# Shaping a nanobody against an slr1659 superfamily regulator

Target, an slr1659 superfamily regulator from Nannocystis sp.: MEVRETEAVVRFSPETATVYFSGALRLANVKAYDNVAKLLHAAAAQVGEQPLVLDFKELKFLNSSGITALSLFVVGARKAGKPQLKLVGSKATAWQQKSLANFQMLWKEVPLVIE

Starting nanobody: QVQLQESGGGLVQAGGSLRLSCAASGTLSGILLRGWYRQAPGKEREFVAAIVVGDVTAYADSVKGRFTISRDNAKNTVYLQMNSLKPEDTAVYYCAVGYLINFDPSALDYWGQGTQVTVSS

Backbone model:
Amino acid sequence: MEVRETEAVVRFSPETATVYFSGALRLANVKAYDNVAKLLHAAAAQVGEQPLVLDFKELKFLNSSGITALSLFVVGARKAGKPQLKLVGSKATAWQQKSLANFQMLWKEVPLVIE
Amino acid sequence: QVQLQESGGGLVQAGGSLRLSCAASGTLSGILLRGWYRQAPGKEREFVAAIVVGDVTAYADSVKGRFTISRDNAKNTVYLQMNSLKPEDTAVYYCAVGYLINFDPSALDYWGQGTQVTVSS
């Protein structure tokens, strides 16, 4: 499964149970992220009981609407108790530490790995 | 348009409790985050607690376990119960709401006027 935008790609790999984010996500509003949200929900359904990994290592930028769209997914997963989530980021990108901390405010126990 | 009015601030001794209320009027359609922020003298406004869509709550580490956010939908009111208050909790407390799920103060869309909380030793 894959969503391609002008400057970004979001791809789910069932083999790794991982959604890979790459490029720059700067869509105009939260609704513009609907296809990314659909990919996340489809990936969540497909991984079943194993953790879904959200891998941000190649994502250079994520705007406030994107943070909100991903936060809605995180809130939904926490309320449903599934899927378990794991967040992976990169020290190389300054936005990630603050934004990933915001996801942990929504679900404190979510594992976060910074590489 | 949303208007927010805080109440319940005051002076309290360390170890005491206060309950802040934030009454909202106007159209709340589309609001995803309702929260409390505070600003101590000489410091920047900081996140305290929020309820996001789906009734998920979030807290700053400095208040977790002592403060509880809740709401009453019938009254369009959000509450902050503050227990075990410390002198470090002294600040002006602001109610805020936003169309985004982003805890940074710059991302909030409407703010109340603030209510003073003073915790004496």
């Amino acid at each position: 499964m894959e969503v391609r935008e002008t400057e970004a790609v979001v791809r789910f790999s069932p083999e790794t149970a991982t959604v890979y984010f790459s490029g720059a996500l700067r869509l105009a509003n939260v609704k513009a992220y609907d296809n990314v949200a659909k990919l996340l929900h489809a990936a969540a359904a497909q991984v079943g009981e194993q953790p879904l990994v959200l891998d941000f290592k190649e994502l250079k930028f994520l705007n406030s609407s994107g943070i909100t769209a991903l936060s809605l997914f995180v809130v939904g997963a926490r309320k449903a108790g599934k899927p378990q989530l794991k967040l992976v980021g990169s020290k190389a990108t300054a936005w990630q530490q603050k934004s990933l901390a915001n996801f942990q405010m929504l679900w404190k126990e979510v594992p976060l790995v910074i590489e | 348009q949303v208007q927010l009015q805080e109440s319940g601030g005051g002076l309290v001794q360390a170890g005491g409790s206060l309950r802040l209320s934030c009454a909202a009027s106007g159209t709340l359609s589309g609001i995803l985050l309702r929260g409390w922020y505070r600003q101590a003298p000489g410091k920047e406004r900081e996140f305290v607690a929020a309820i996001v869509v789906g009734d998920v709550t979030a807290y700053a580490d400095s208040v977790k376990g002592r403060f509880t956010i809740s709401r009453d939908n019938a009254k369009n009111t959000v509450y902050l119960q503050m227990n075990s208050l410390k002198p470090e909790d002294t600040a002006v407390y602001y109610c805020a709401v936003g169309y985004l799920i982003n805890f940074d103060p710059s991302a909030l869309d409407y703010w109340g006027q603030g209510t003073q909380v003073t915790v004496s030793s």

The site is helical, with nonpolar target residues such as L72, V75, M105 and L106 alongside polar S64, T68, S71 and N102 and basic R78, K79 and K98. Numbering runs sequentially along each chain, not by an antibody scheme. All structures and binding outcomes here are computed, not measured. Each step makes a substitution in the best design so far and is judged against that design.

## CDR2 and the middle of CDR3

Q: Is V53->F an upgrade over the starting design for binding?

A: No, it is predicted to be a sideways move. In CDR2, V53 only grazes target L72 and V75. The larger ring rests against L72, and binder D55 gains a salt bridge to target K79, but these bring no clear benefit. V53 stays.

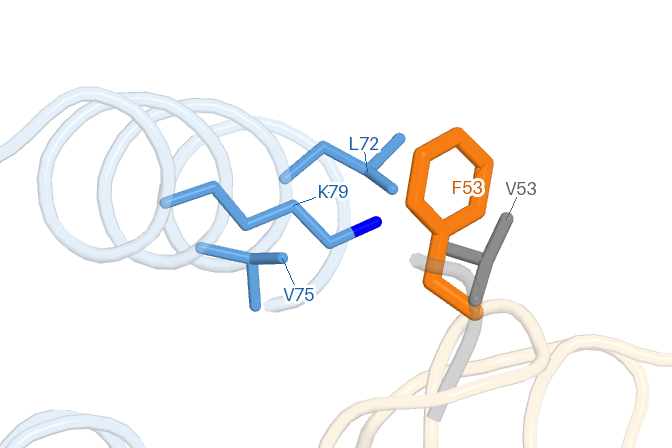
V53->F near target L72, V75 and K79, with the old side chain gray, the new one orange and target residues blue. These views use one predicted model apiece and draw its polar contacts as dashes; some don't hold up in repeat predictions, and the text doesn't count them.

Q: Suppose I101->Q were introduced into the binder. What would happen to its binding?

A: It would be expected to weaken greatly. In CDR3, I101 lies against target T68, S71, L72 and L106, and its backbone hydrogen-bonds to T68. The variant has no reliable placement, perhaps because a polar amide suits the leucines poorly.

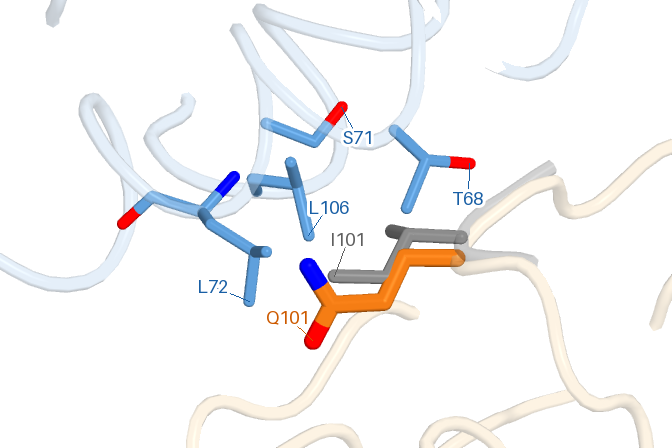
I101->Q overlaid on the earlier pose, with target T68, S71, L72 and L106.

Q: Is the G54->V variant worth pursuing for binding?

A: Not for binding, which is modelled as about unchanged. This CDR2 position loses its backbone hydrogen bond to target K79. Elsewhere, binder D55 pairs with K79 and the backbone of binder I101 hydrogen-bonds to target N102, possibly offsetting the loss. G54 stays.

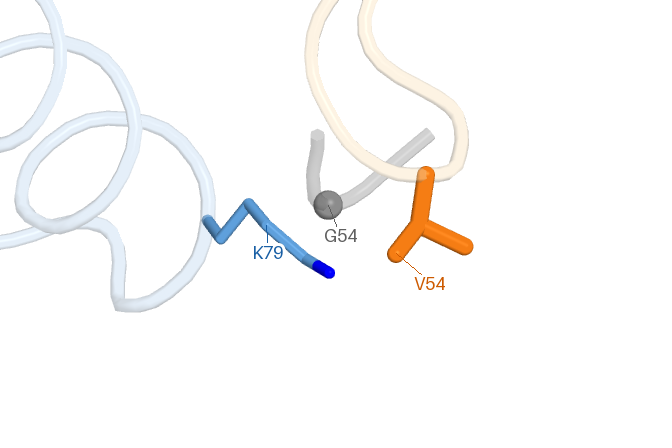
G54->V beside target K79.

Q: How is binding affected by I101->G?

A: Very negatively, in the prediction. Glycine removes the side chain that meets target T68, S71, L72 and L106, and no dependable pose remains. A backbone capable of hydrogen bonding is apparently not enough.

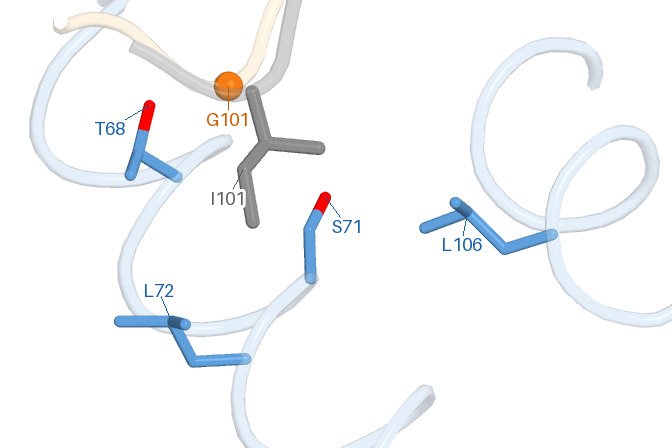
I101->G overlaid on the earlier pose, with target T68, S71, L72 and L106.

Q: Does A58->K improve or worsen binding to the target?

A: It worsens predicted binding sharply. The small A58 of CDR2 sits against target M105, whereas the lysine variant cannot be placed with confidence. A long, charged chain probably fits badly against this nonpolar neighbor.

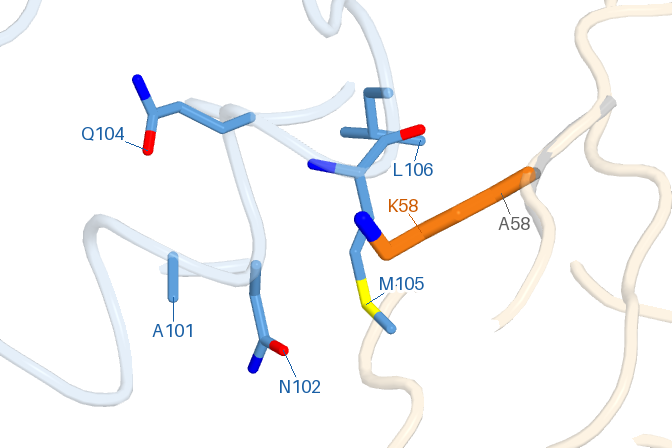
A58->K overlaid on the earlier pose, with target A101, N102, Q104, M105 and L106.

## Along CDR3

Q: Is A107->E an upgrade over the best design so far?

A: Yes, it is a predicted upgrade. Binder A107 has no consistent contact, while glutamate hydrogen-bonds to target S64. Its longer reach and its ability to accept a bond from serine plausibly explain the gain. E107 is carried forward.

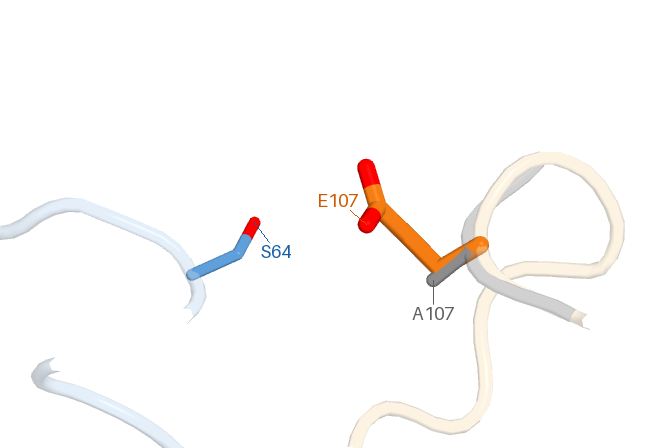
A107->E beside target S64.

Q: Suppose the binder carried I101->H. What would happen to binding?

A: It is predicted to fall steeply. The fit against target T68, S71, L72 and L106 gives way to an uncertain pose. Histidine offers bulk, but a flat, polar ring seems a poor stand-in for a branched hydrocarbon.

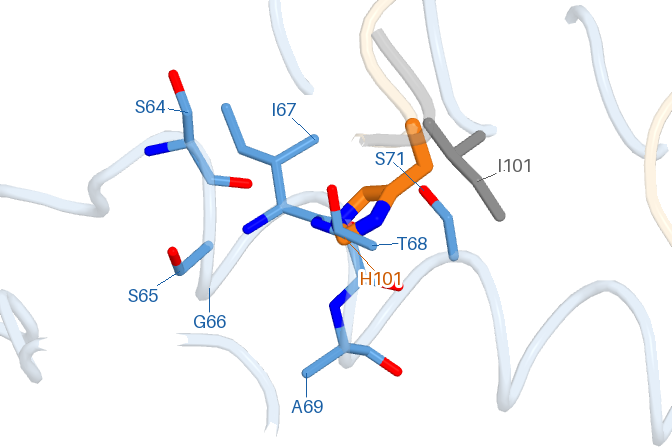
I101->H overlaid on the earlier pose, with target S64 through A69 and S71.

Q: Is the F103->L variant worth pursuing?

A: No, it is computed to bind far worse. Binder F103 presses on target N102, M105 and L106, and leucine yields no trustworthy pose. Both are nonpolar, so the ring's size or flat shape likely matters.

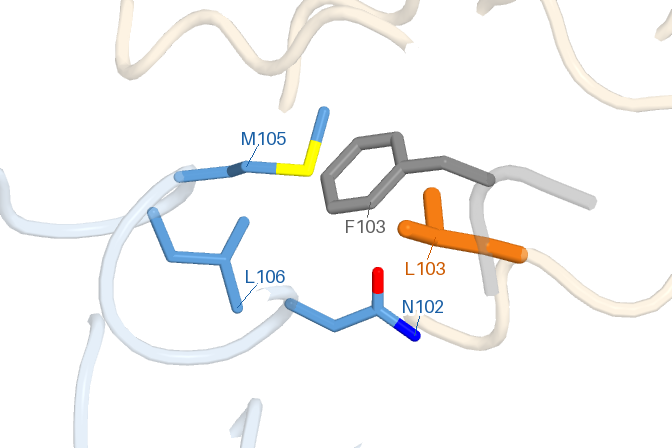
F103->L with target N102, M105 and L106.

Q: How is binding affected by N102->L in the binder?

A: Negatively, with a large predicted loss. Binder N102 only brushes target S64, I67 and N102, yet the variant has no convincing placement. Such light contacts do not explain the loss; asparagine may help shape the loop.

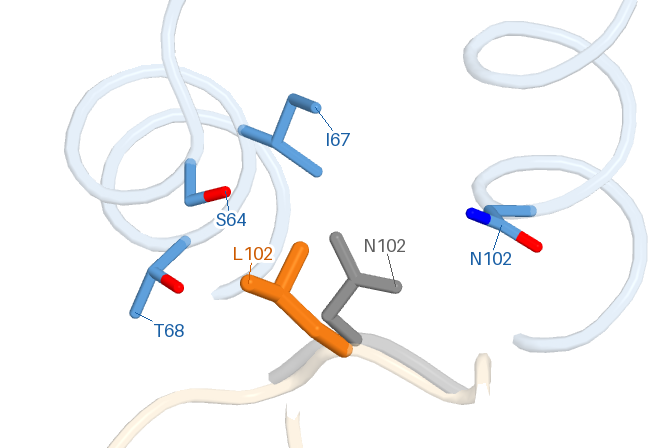
Binder N102->L overlaid on the earlier pose, with target S64, I67, T68 and N102.

## Around target L72 and L106

Q: Can you tell whether V52->M improves or worsens binding?

A: It worsens modelled binding greatly. V52 in CDR2 nestles against target L106, and with methionine the pose becomes unreliable. The space may suit a compact, branched side chain better than a long, flexible one.

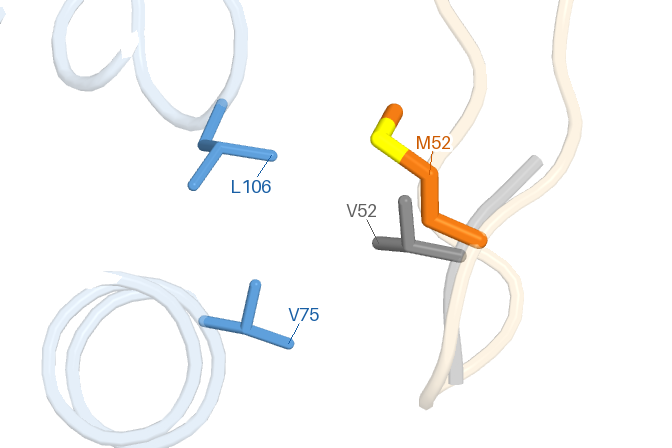
V52->M with target V75 and L106.

Q: Is L32->K an upgrade for binding?

A: Yes, it is computed to be one. In CDR1, L32 leans on target L72, while K32 lies against target T68 instead. Lysine's hydrocarbon stem and charged tip may suit that more polar spot, though no salt bridge appears. K32 is kept alongside E107.

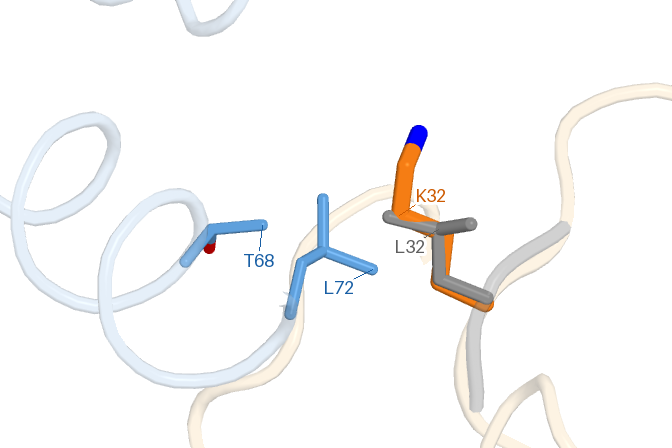
L32->K with target T68 and L72.

Q: Suppose I101->G were introduced into this design. What would happen to its binding?

A: It would be expected to weaken severely. Without isoleucine against target T68, S71, L72 and L106, the placement is again uncertain. Binder K32 and E107 evidently cannot compensate.

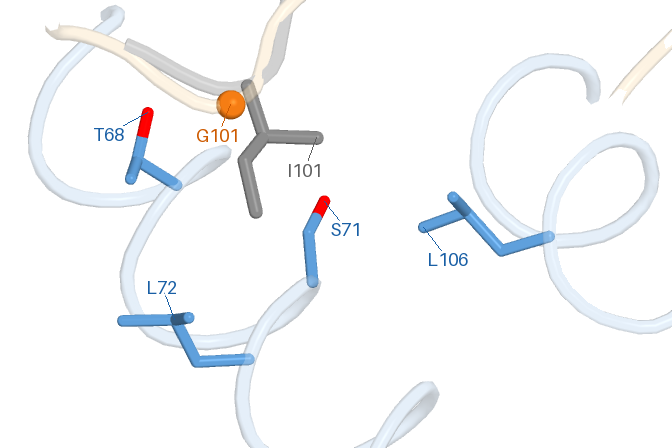
I101->G laid onto the earlier pose, with target T68, S71, L72 and L106.

## CDR2 beside target V75 and R78

Q: Is the V56->Y variant worth pursuing for binding?

A: No, it is predicted to bind worse. Binder V56 now touches target V75, R78 and L106, and tyrosine keeps only R78. Its ring is perhaps too bulky to settle against the nonpolar residues.

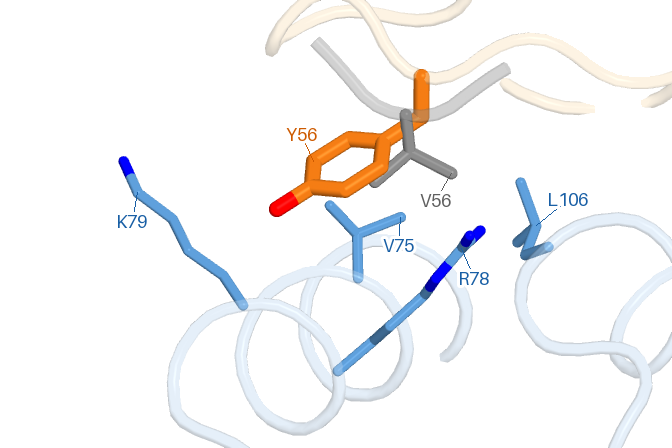
V56->Y with target V75, R78, K79 and L106.

Q: How is binding affected by V56->I?

A: Positively, according to the prediction. Isoleucine keeps the same target partners, V75, R78 and L106. It preserves valine's branching and adds a carbon, which probably fills the space better. I56 is carried forward.

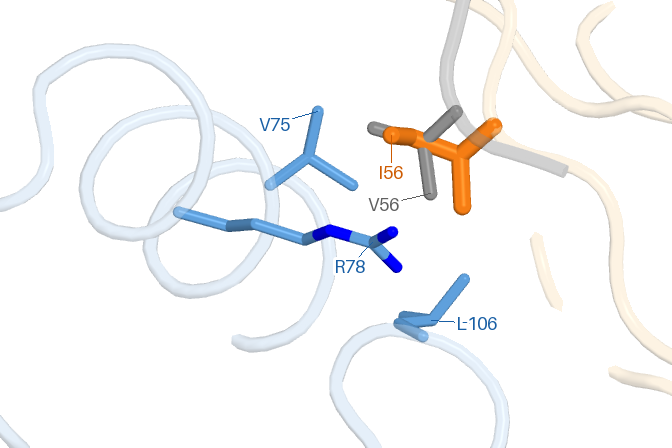
V56->I with target V75, R78 and L106.

Q: Does I56->T improve or worsen binding?

A: It makes predicted binding far worse. Isoleucine's fit against target V75, R78 and L106 is replaced by a doubtful pose. Threonine is shaped much like the earlier valine, which points to its polar hydroxyl as the likely problem.

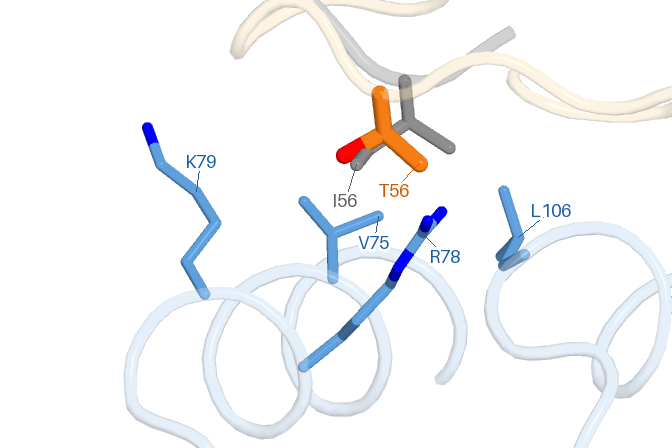
I56->T with target V75, R78, K79 and L106.

## CDR3 beside target T68

Q: Is L100->V an upgrade over the best design so far?

A: No, it is a large predicted downgrade. Binder L100 rests on target S64 and T68, which the shorter valine scarcely reaches. CDR2 contacts shift too: G54 loses its hydrogen bond to target K79, while D55 gains a salt bridge to that lysine and I56 leans on it. These gains apparently do not cover the losses.

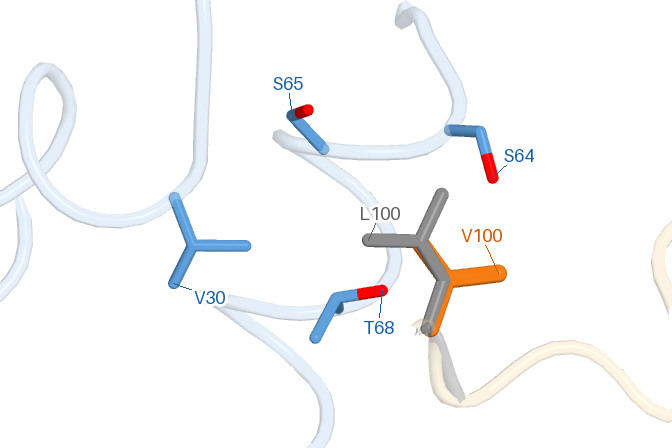
L100->V with target V30, S64, S65 and T68.

Q: Suppose I101->G were made with I56 in place. What would happen to binding?

A: It would be expected to drop sharply. Removing the side chain that meets target T68, S71, L72 and L106 still leaves no credible pose, so the change in CDR2 seems unable to replace it.

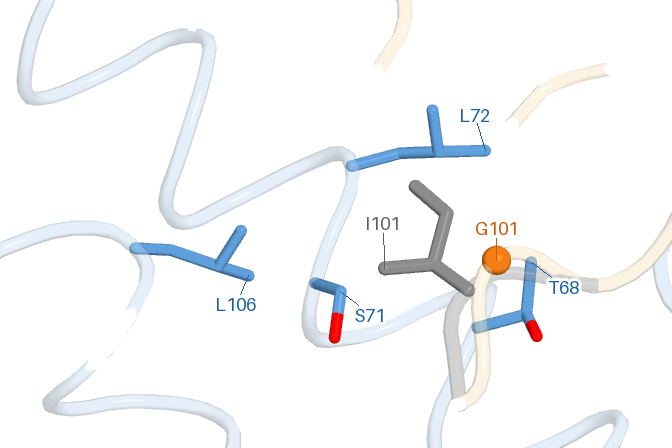
I101->G superimposed on the earlier pose, with target T68, S71, L72 and L106.

## The whole interface

The best design combines L32->K + V56->I + A107->E. It is predicted to bind far better than the start, and its modelled interface is moderately confident.

Final nanobody: QVQLQESGGGLVQAGGSLRLSCAASGTLSGIKLRGWYRQAPGKEREFVAAIVVGDITAYADSVKGRFTISRDNAKNTVYLQMNSLKPEDTAVYYCAVGYLINFDPSELDYWGQGTQVTVSS

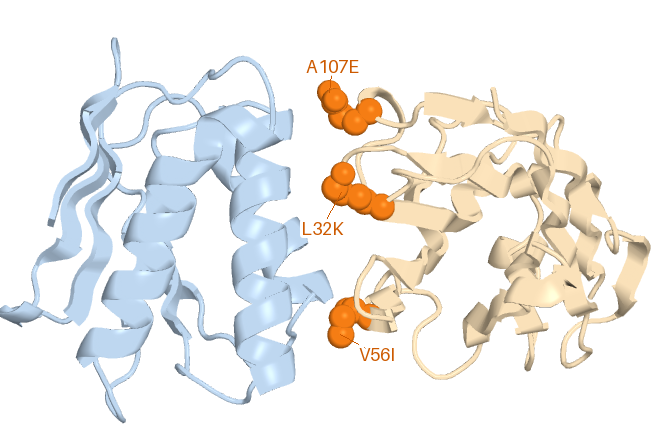
The final complex, with the target pale blue, the binder pale orange and side chains that differ from the start as orange spheres.

The predictions favor a closely fitted nonpolar core. In CDR3, that means isoleucine at 101 against target T68, S71, L72 and L106, an aromatic ring at 103 over target M105 and L106, and leucine's reach at 100. In CDR2, they favor compact V52, small A58 and a branched hydrocarbon at 56, with isoleucine the best of those tried.

Around that core they favor polar binder residues: K32 against target T68, and N102 and E107, which both hydrogen-bond to target S64 in the final model. Binder F47 on target M105 and the salt bridge from binder D104 to target K98 persist but are untested. Binder positions 53 and 54 tolerate the substitutions tried, without benefit.

The predictions disfavor polar or charged replacements in the core, smaller side chains at binder positions 100, 101 and 103, a longer one at 52 and a bulky ring at 56. They also caution against treating a lightly touching residue, such as binder N102, as free to change.